Minibinder variants against a DUF1653 domain-containing protein from Bacillota

The surface that the binder covered on this Bacillota DUF1653 domain-containing protein was made mostly of loops, with a few residues from helices and strands. It mixed charged side chains with tyrosines and methionines. Nothing was measured in the lab: all structures and effects on binding described here were computed predictions.

Target sequence: MADMINGREIFAPGTKVQHFKREINSEGNMYLYEIVGLAHHSETDETLMVYRALYGEGKMCARPIEMFMSEVDHEKYPQIRQKYRFEAVKDY

Starting minibinder, 94 residues: SRYRRARALFLRIADKLQAAVDAGKIEEVDPDEILATMQKEKKSMSDAEQKVVRAAMTELAGLFAANDDVPKGGMAKLLRRTVKVLRGFAKKYQ

Folding the sequences together gives this model.
Amino acid sequence: MADMINGREIFAPGTKVQHFKREINSEGNMYLYEIVGLAHHSETDETLMVYRALYGEGKMCARPIEMFMSEVDHEKYPQIRQKYRFEAVKDY
Amino acid sequence: SRYRRARALFLRIADKLQAAVDAGKIEEVDPDEILATMQKEKKSMSDAEQKVVRAAMTELAGLFAANDDVPKGGMAKLLRRTVKVLRGFAKKYQ
């Protein structure tokens, strides 16, 4: 698997990331996640980013890597300043 | 009930969302405003109720983040799932 998507380095396992909705609600660990790694979807051949919520019950999640690494749709979310759907959390 | 205000909040939001779905008026619904409403209203509740509302909010936050790219045609499904979550919490904490 490539180390890059859209000119971005793919997050390493253990990296803490935030979803852009954390700009809207940052109570506790809301919208924070830890990267678990990549998975191959055996039926669709997609590469999935596997990540774990750091809030609630710690749900394990998976999304297509291209969507995970993609930019925020700023037409849909014009008040969001974060460029990417998920960005690495600094200083945590 | 120990959870009267939290339960009333869940049912009120669920009923408004179901009505919006039934009427085809889903375009005016902002999922993030649902969470903002819950955050605001829980502040006046008991500690026990605030915990329950927070649990419902974290469940909805995960749902909304996972569906942040839902097109307009998919909003009815997202809102029905939201109603199911809220009514489930209301039933659990009677």

Each trial mutated the current lead, meaning the best-scoring binder up to that point, and was compared with it.

Trial 1 made A66I in the binder's third helix, where alanine had grazed the target's Arg63. The variant scored far below the starting design. Isoleucine packed against target Cys61, but contacts with Glu27, Met30 and Lys76 were lost elsewhere, suggesting that a rigid, branched side chain here shifted the whole binder.

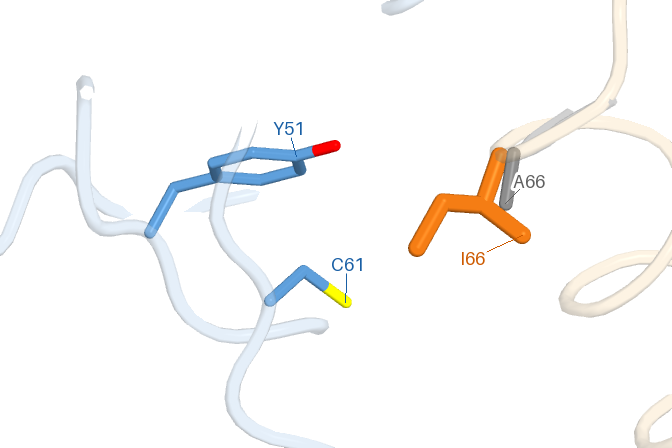
A66I beside target Tyr51 and Cys61, with the old side chain in gray, the new one in orange and target residues in blue. In every panel, a dashed line is a polar contact in that particular model; only those that persist from model to model count as bonds in the text.

Trial 2 put D68W in the loop after that helix. Asp68 had touched the target's His19 and Phe20, formed salt bridges with Arg63 and Arg85, and made backbone hydrogen bonds with Lys76 and Tyr77. This scored far below the starting design, and no reliable bound arrangement emerged. A small acid probably suited this positively charged site in a way that a large neutral ring could not.

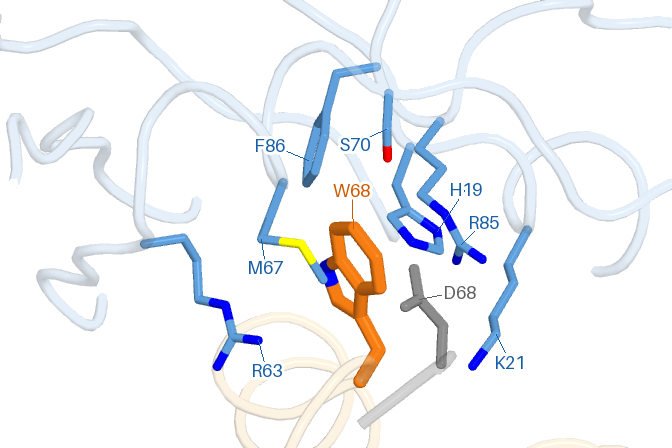
D68W among target residues including His19, Arg63 and Arg85.

Trial 3 tested L35I in the second helix, where leucine had only brushed target Tyr31. It scored above the starting design and became the current lead. Isoleucine lightly touched target Asn25 and Tyr31, while binder Asp32 gained packing against Lys21 and binder Met57 against Met30. The altered branching may have helped the surrounding surface settle onto the target.

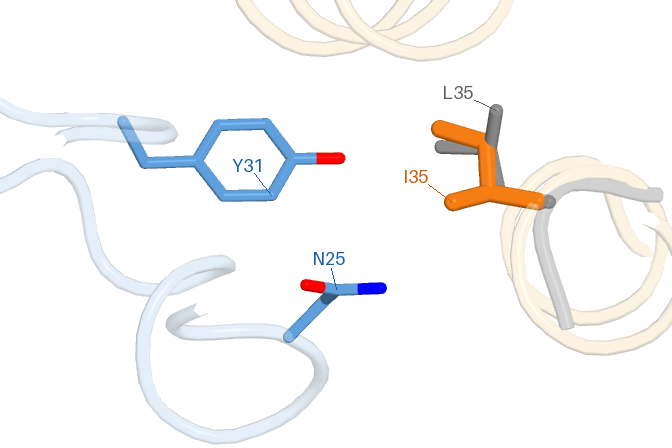
L35I next to target Asn25 and Tyr31.

Trial 4 combined R54K, A61Y and F64W in the third helix. Arg54 had paired with the target's Glu27, Ala61 had rested on its Met30 and Tyr31, and Phe64 had grazed its Lys21. The combination scored far below the current lead and could not be placed on the target with confidence. Tyrosine may have overfilled the space at position 61, though any of the mutations could have contributed.

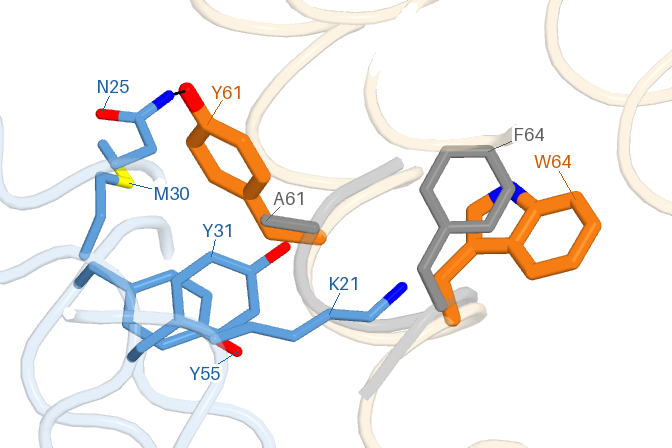
A61Y and F64W with target Lys21, Asn25, Met30, Tyr31 and Tyr55.

Trial 5 brought together Q39I, A61Q and D69T. Gln39, in the second helix, had hydrogen-bonded to target Asn25, and Ala61 had lain against target Met30 and Tyr31. Asp69, in the loop, had paired with target Arg63 and touched Met67. The result scored far below the current lead, with an uncertain placement. Lost polar contacts and crowding at position 61 were both plausible causes.

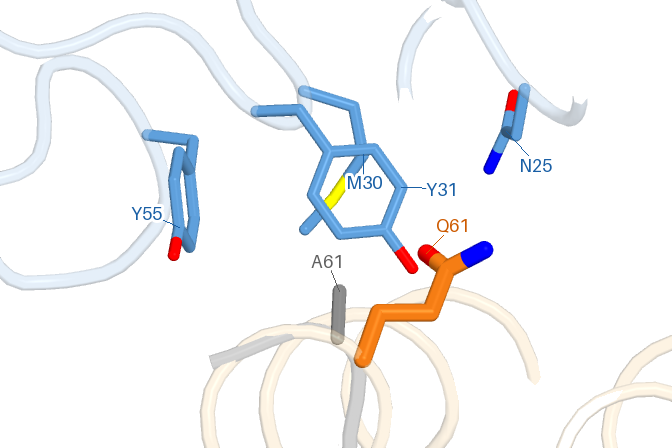
A61Q with target Asn25, Met30, Tyr31 and Tyr55.

In trial 6, V70W replaced a loop valine that had made a backbone hydrogen bond with target Lys76. It scored far below the current lead. Tryptophan packed against Lys76 and binder Thr58 reached target Met30, but binder Asp32 and Met57 lost packing, and binder Lys42 lost its salt bridge to Glu27. Accommodating the ring seemed to disturb the fit of the helices.

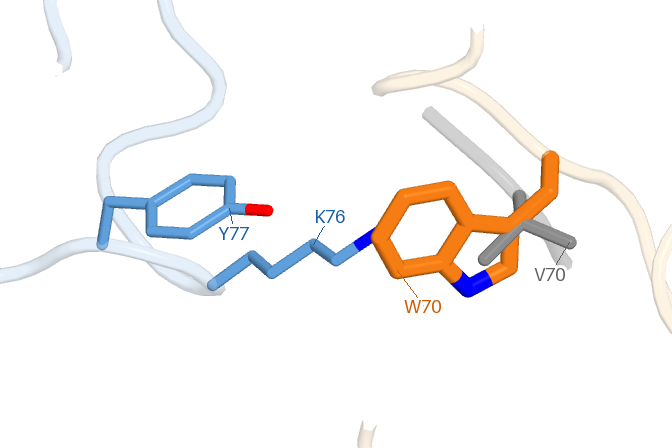
V70W beside target Lys76 and Tyr77.

Trial 7 made D32P, F64Y and A65G. Asp32, in the second helix, had paired with target Lys21 and touched Ile24, and Phe64 had brushed the same lysine. Ala65, in the third helix, had sat against target His19 and Tyr31, with a backbone hydrogen bond to Arg63. Scoring far below the current lead, the variant had no dependable bound structure. Proline removed a charge and glycine a packing methyl group, and either might also have destabilized a helix.

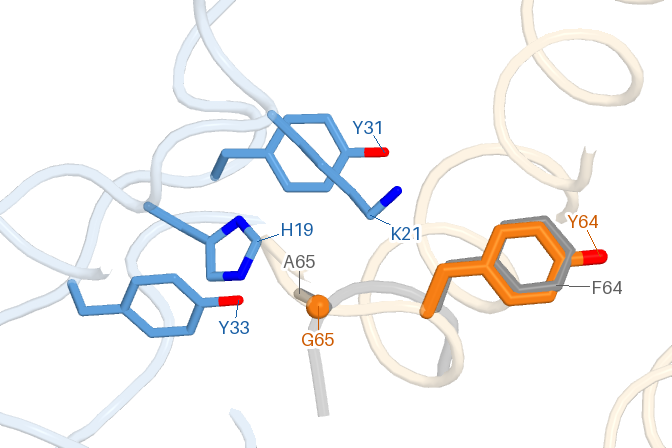
A65G and F64Y, laid onto the earlier design's pose, near target His19, Lys21, Tyr31 and Tyr33.

Trial 8 combined I34V, T58Y and V85I. Thr58, in the third helix, had touched target Tyr55, while Ile34 and Val85, in the second and fourth, had no lasting contact with the target. This variant scored above the current lead and replaced it, carrying all three mutations forward with L35I. Tyr58 lay against target Met30, Tyr55 and Gly56 and hydrogen-bonded to the backbone of Glu27. Binder Ile35 also gained packing with Met30, and binder Gln39 a hydrogen bond to Glu27. Wider coverage of these loops may have helped, but so may Val34 and Ile85, which stayed off the interface and could have adjusted the binder's fold.

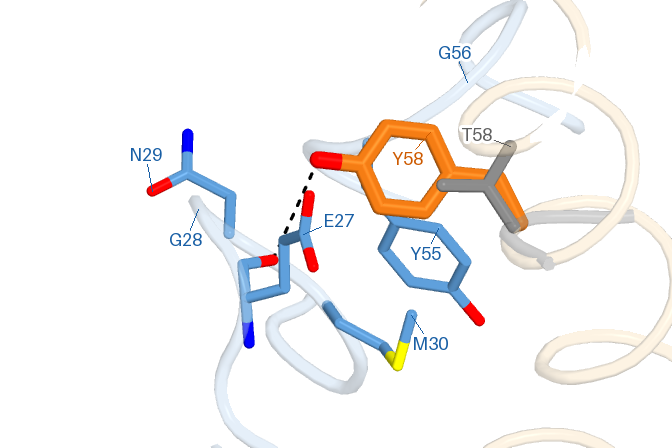
T58Y among target residues including Glu27, Met30, Tyr55 and Gly56.

Trial 9 tested I35L, M57E and A61Q. All three original residues had packed against target Met30, and Ala61 against Tyr31 too. The set scored far below the current lead. Leu35 made only glancing contacts, Glu57 sat near the like charge of target Glu27, and Gln61 reached target Tyr55 and the backbone of Tyr31. Binder Tyr58 lost its hold on Glu27 and Met30, and binder Asp69 lost its salt bridge. Repulsion and a displaced fit probably outweighed the glutamine's added contacts.

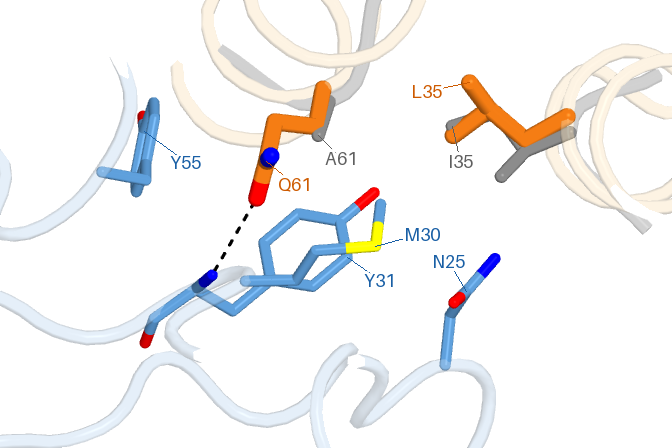
A61Q and I35L near target Asn25, Met30, Tyr31 and Tyr55.

Trial 10 made E59Y in the third helix, where the binder's Glu59 had just reached the target's Lys59. It scored about level with the current lead and was not kept. Tyrosine packed along that lysine, but this apparently peripheral contact added little.

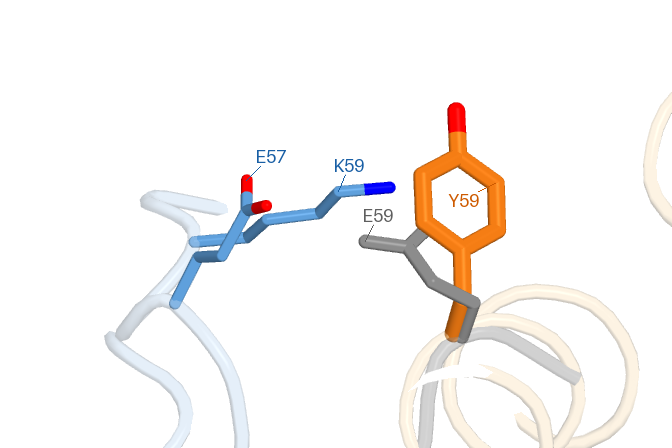
E59Y beside target Glu57 and Lys59.

Trial 11 joined D32M, E59K and D68G. Asp32 had paired with target Lys21, Glu59 had grazed target Lys59, and Asp68 had held the network around target Arg63 and Arg85. Together they scored far below the current lead, leaving the binder's position unresolved. Removing acids that faced basic residues was the likely cause, although their separate shares were unknown.

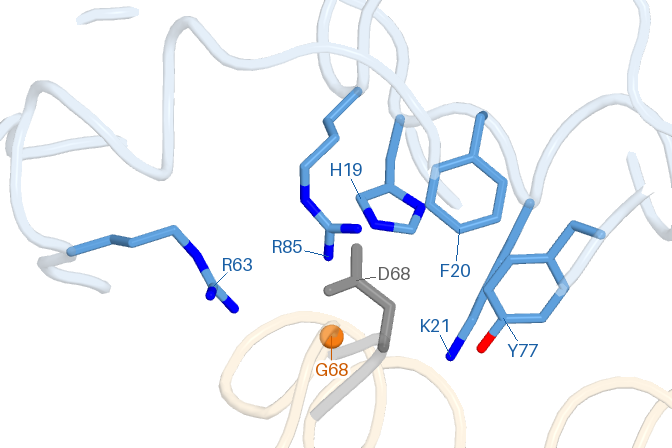
D68G among target residues including His19, Phe20, Arg63 and Arg85.

Trial 12 introduced I35S, Q39V and A66S. Ile35 had packed against target Met30, Gln39 had hydrogen-bonded to target Asn25 and Glu27, and Ala66 had made a backbone hydrogen bond with target Arg63. The variant scored below the current lead. Each new side chain touched the target only lightly, and binder Tyr58 lost its hydrogen bond. Extra packing by binder Ala61 and Phe64 apparently did not make up for the looser second helix.

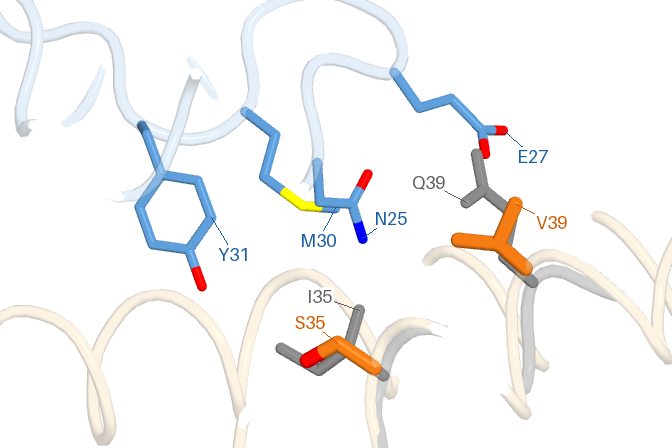
Q39V and I35S with target Asn25, Glu27, Met30 and Tyr31.

Trial 13 made K16E, S44G and R54Q. Lys16 and Ser44, in the first and second helices, had no regular target partner, whereas Arg54 had formed a salt bridge with target Glu27. This scored roughly even with the current lead, which stayed. Gln54 hydrogen-bonded to Glu27, suggesting that a neutral donor could stand in for the charge.

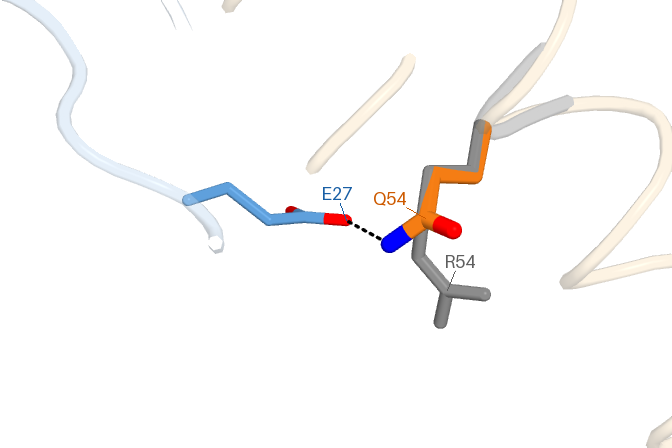
R54Q facing target Glu27.

In trial 14, A65S added a hydroxyl to the alanine lying against target His19 and Tyr31. It scored on a par with the current lead and was not adopted. Serine kept the packing and added hydrogen bonds with target His19 and Tyr33, but binder Asp69 lost its salt bridge and sat near the target's acidic Asp73. The gains and losses may have cancelled.

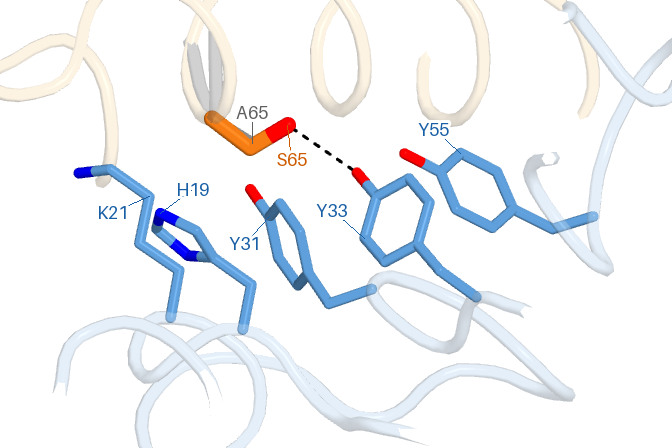
A65S among target residues including His19, Tyr31 and Tyr33.

Trial 15 tested A66E, where alanine had made a backbone hydrogen bond with target Arg63. The variant scored neither clearly above nor below the current lead, so the lead was unchanged. Glutamate formed a salt bridge with target Lys59 instead. Its flexibility may have let it fit where isoleucine had been disruptive.

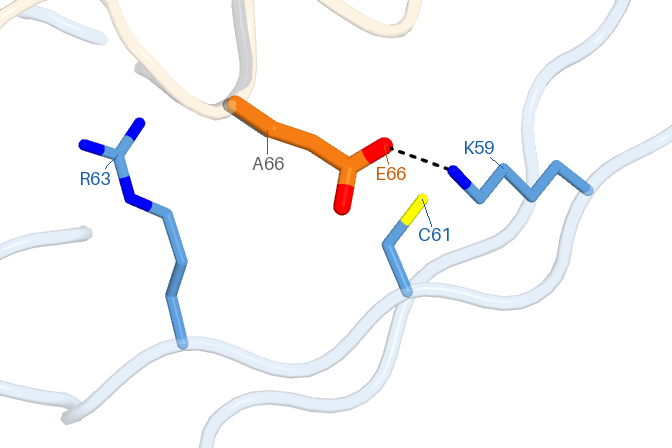
A66E near target Lys59, Cys61 and Arg63.

Trial 16 combined R54K, Y58D and D69N. Arg54 had paired with target Glu27, Tyr58 had spanned target Glu27, Met30, Tyr55 and Gly56, and Asp69 had paired with target Arg63. The combination scored about the same as the current lead and was set aside. The salt bridges disappeared, but Lys54 still touched Glu27 and Asn69 still touched target Met67. Asp58 stayed against Tyr55 and Gly56 and hydrogen-bonded to the latter's backbone. That bond may have compensated in part, though the contacts did not fully explain the tolerance.

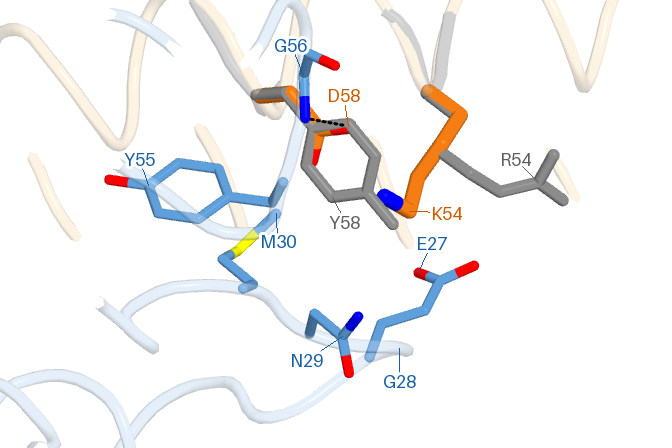
Y58D and R54K with target residues including Glu27, Met30, Tyr55 and Gly56.

The best design was the one from trial 8, carrying I34V, L35I, T58Y and V85I. It scored far above the start, and its interface was predicted with confidence.

Final sequence: SRYRRARALFLRIADKLQAAVDAGKIEEVDPDEVIATMQKEKKSMSDAEQKVVRAAMYELAGLFAANDDVPKGGMAKLLRRTVKILRGFAKKYQ

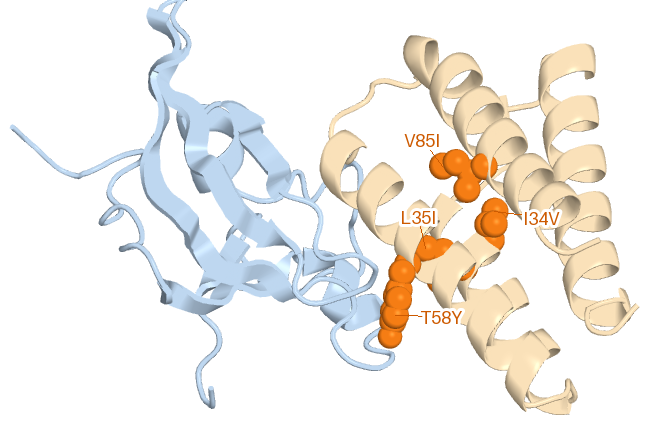
The whole final complex, with the target in pale blue, the binder in pale orange and side chains that differ from the start as orange spheres.

Overall, the predictions favored a binder that set acids against the target's basic residues, especially Asp68 against target Arg63 and Arg85, and probably Asp32 against target Lys21. They also favored close packing around target Met30 and Tyr31, with isoleucine over leucine at binder position 35, methionine at 57, alanine at 61, and alanine or serine at 65. Binder Gln39, Lys42 and Arg54 supplied polar partners for target Glu27. Binder Tyr58 extended the covered surface, although positions 54, 58 and 69 accepted other polar residues in combination.

The predictions argued most directly against isoleucine at binder position 66 and tryptophan at 68 or 70. On the weaker evidence of combined mutations, they also disfavored larger residues at 61, an acid at 57, and proline or glycine in place of the helical contacts at 32 and 65.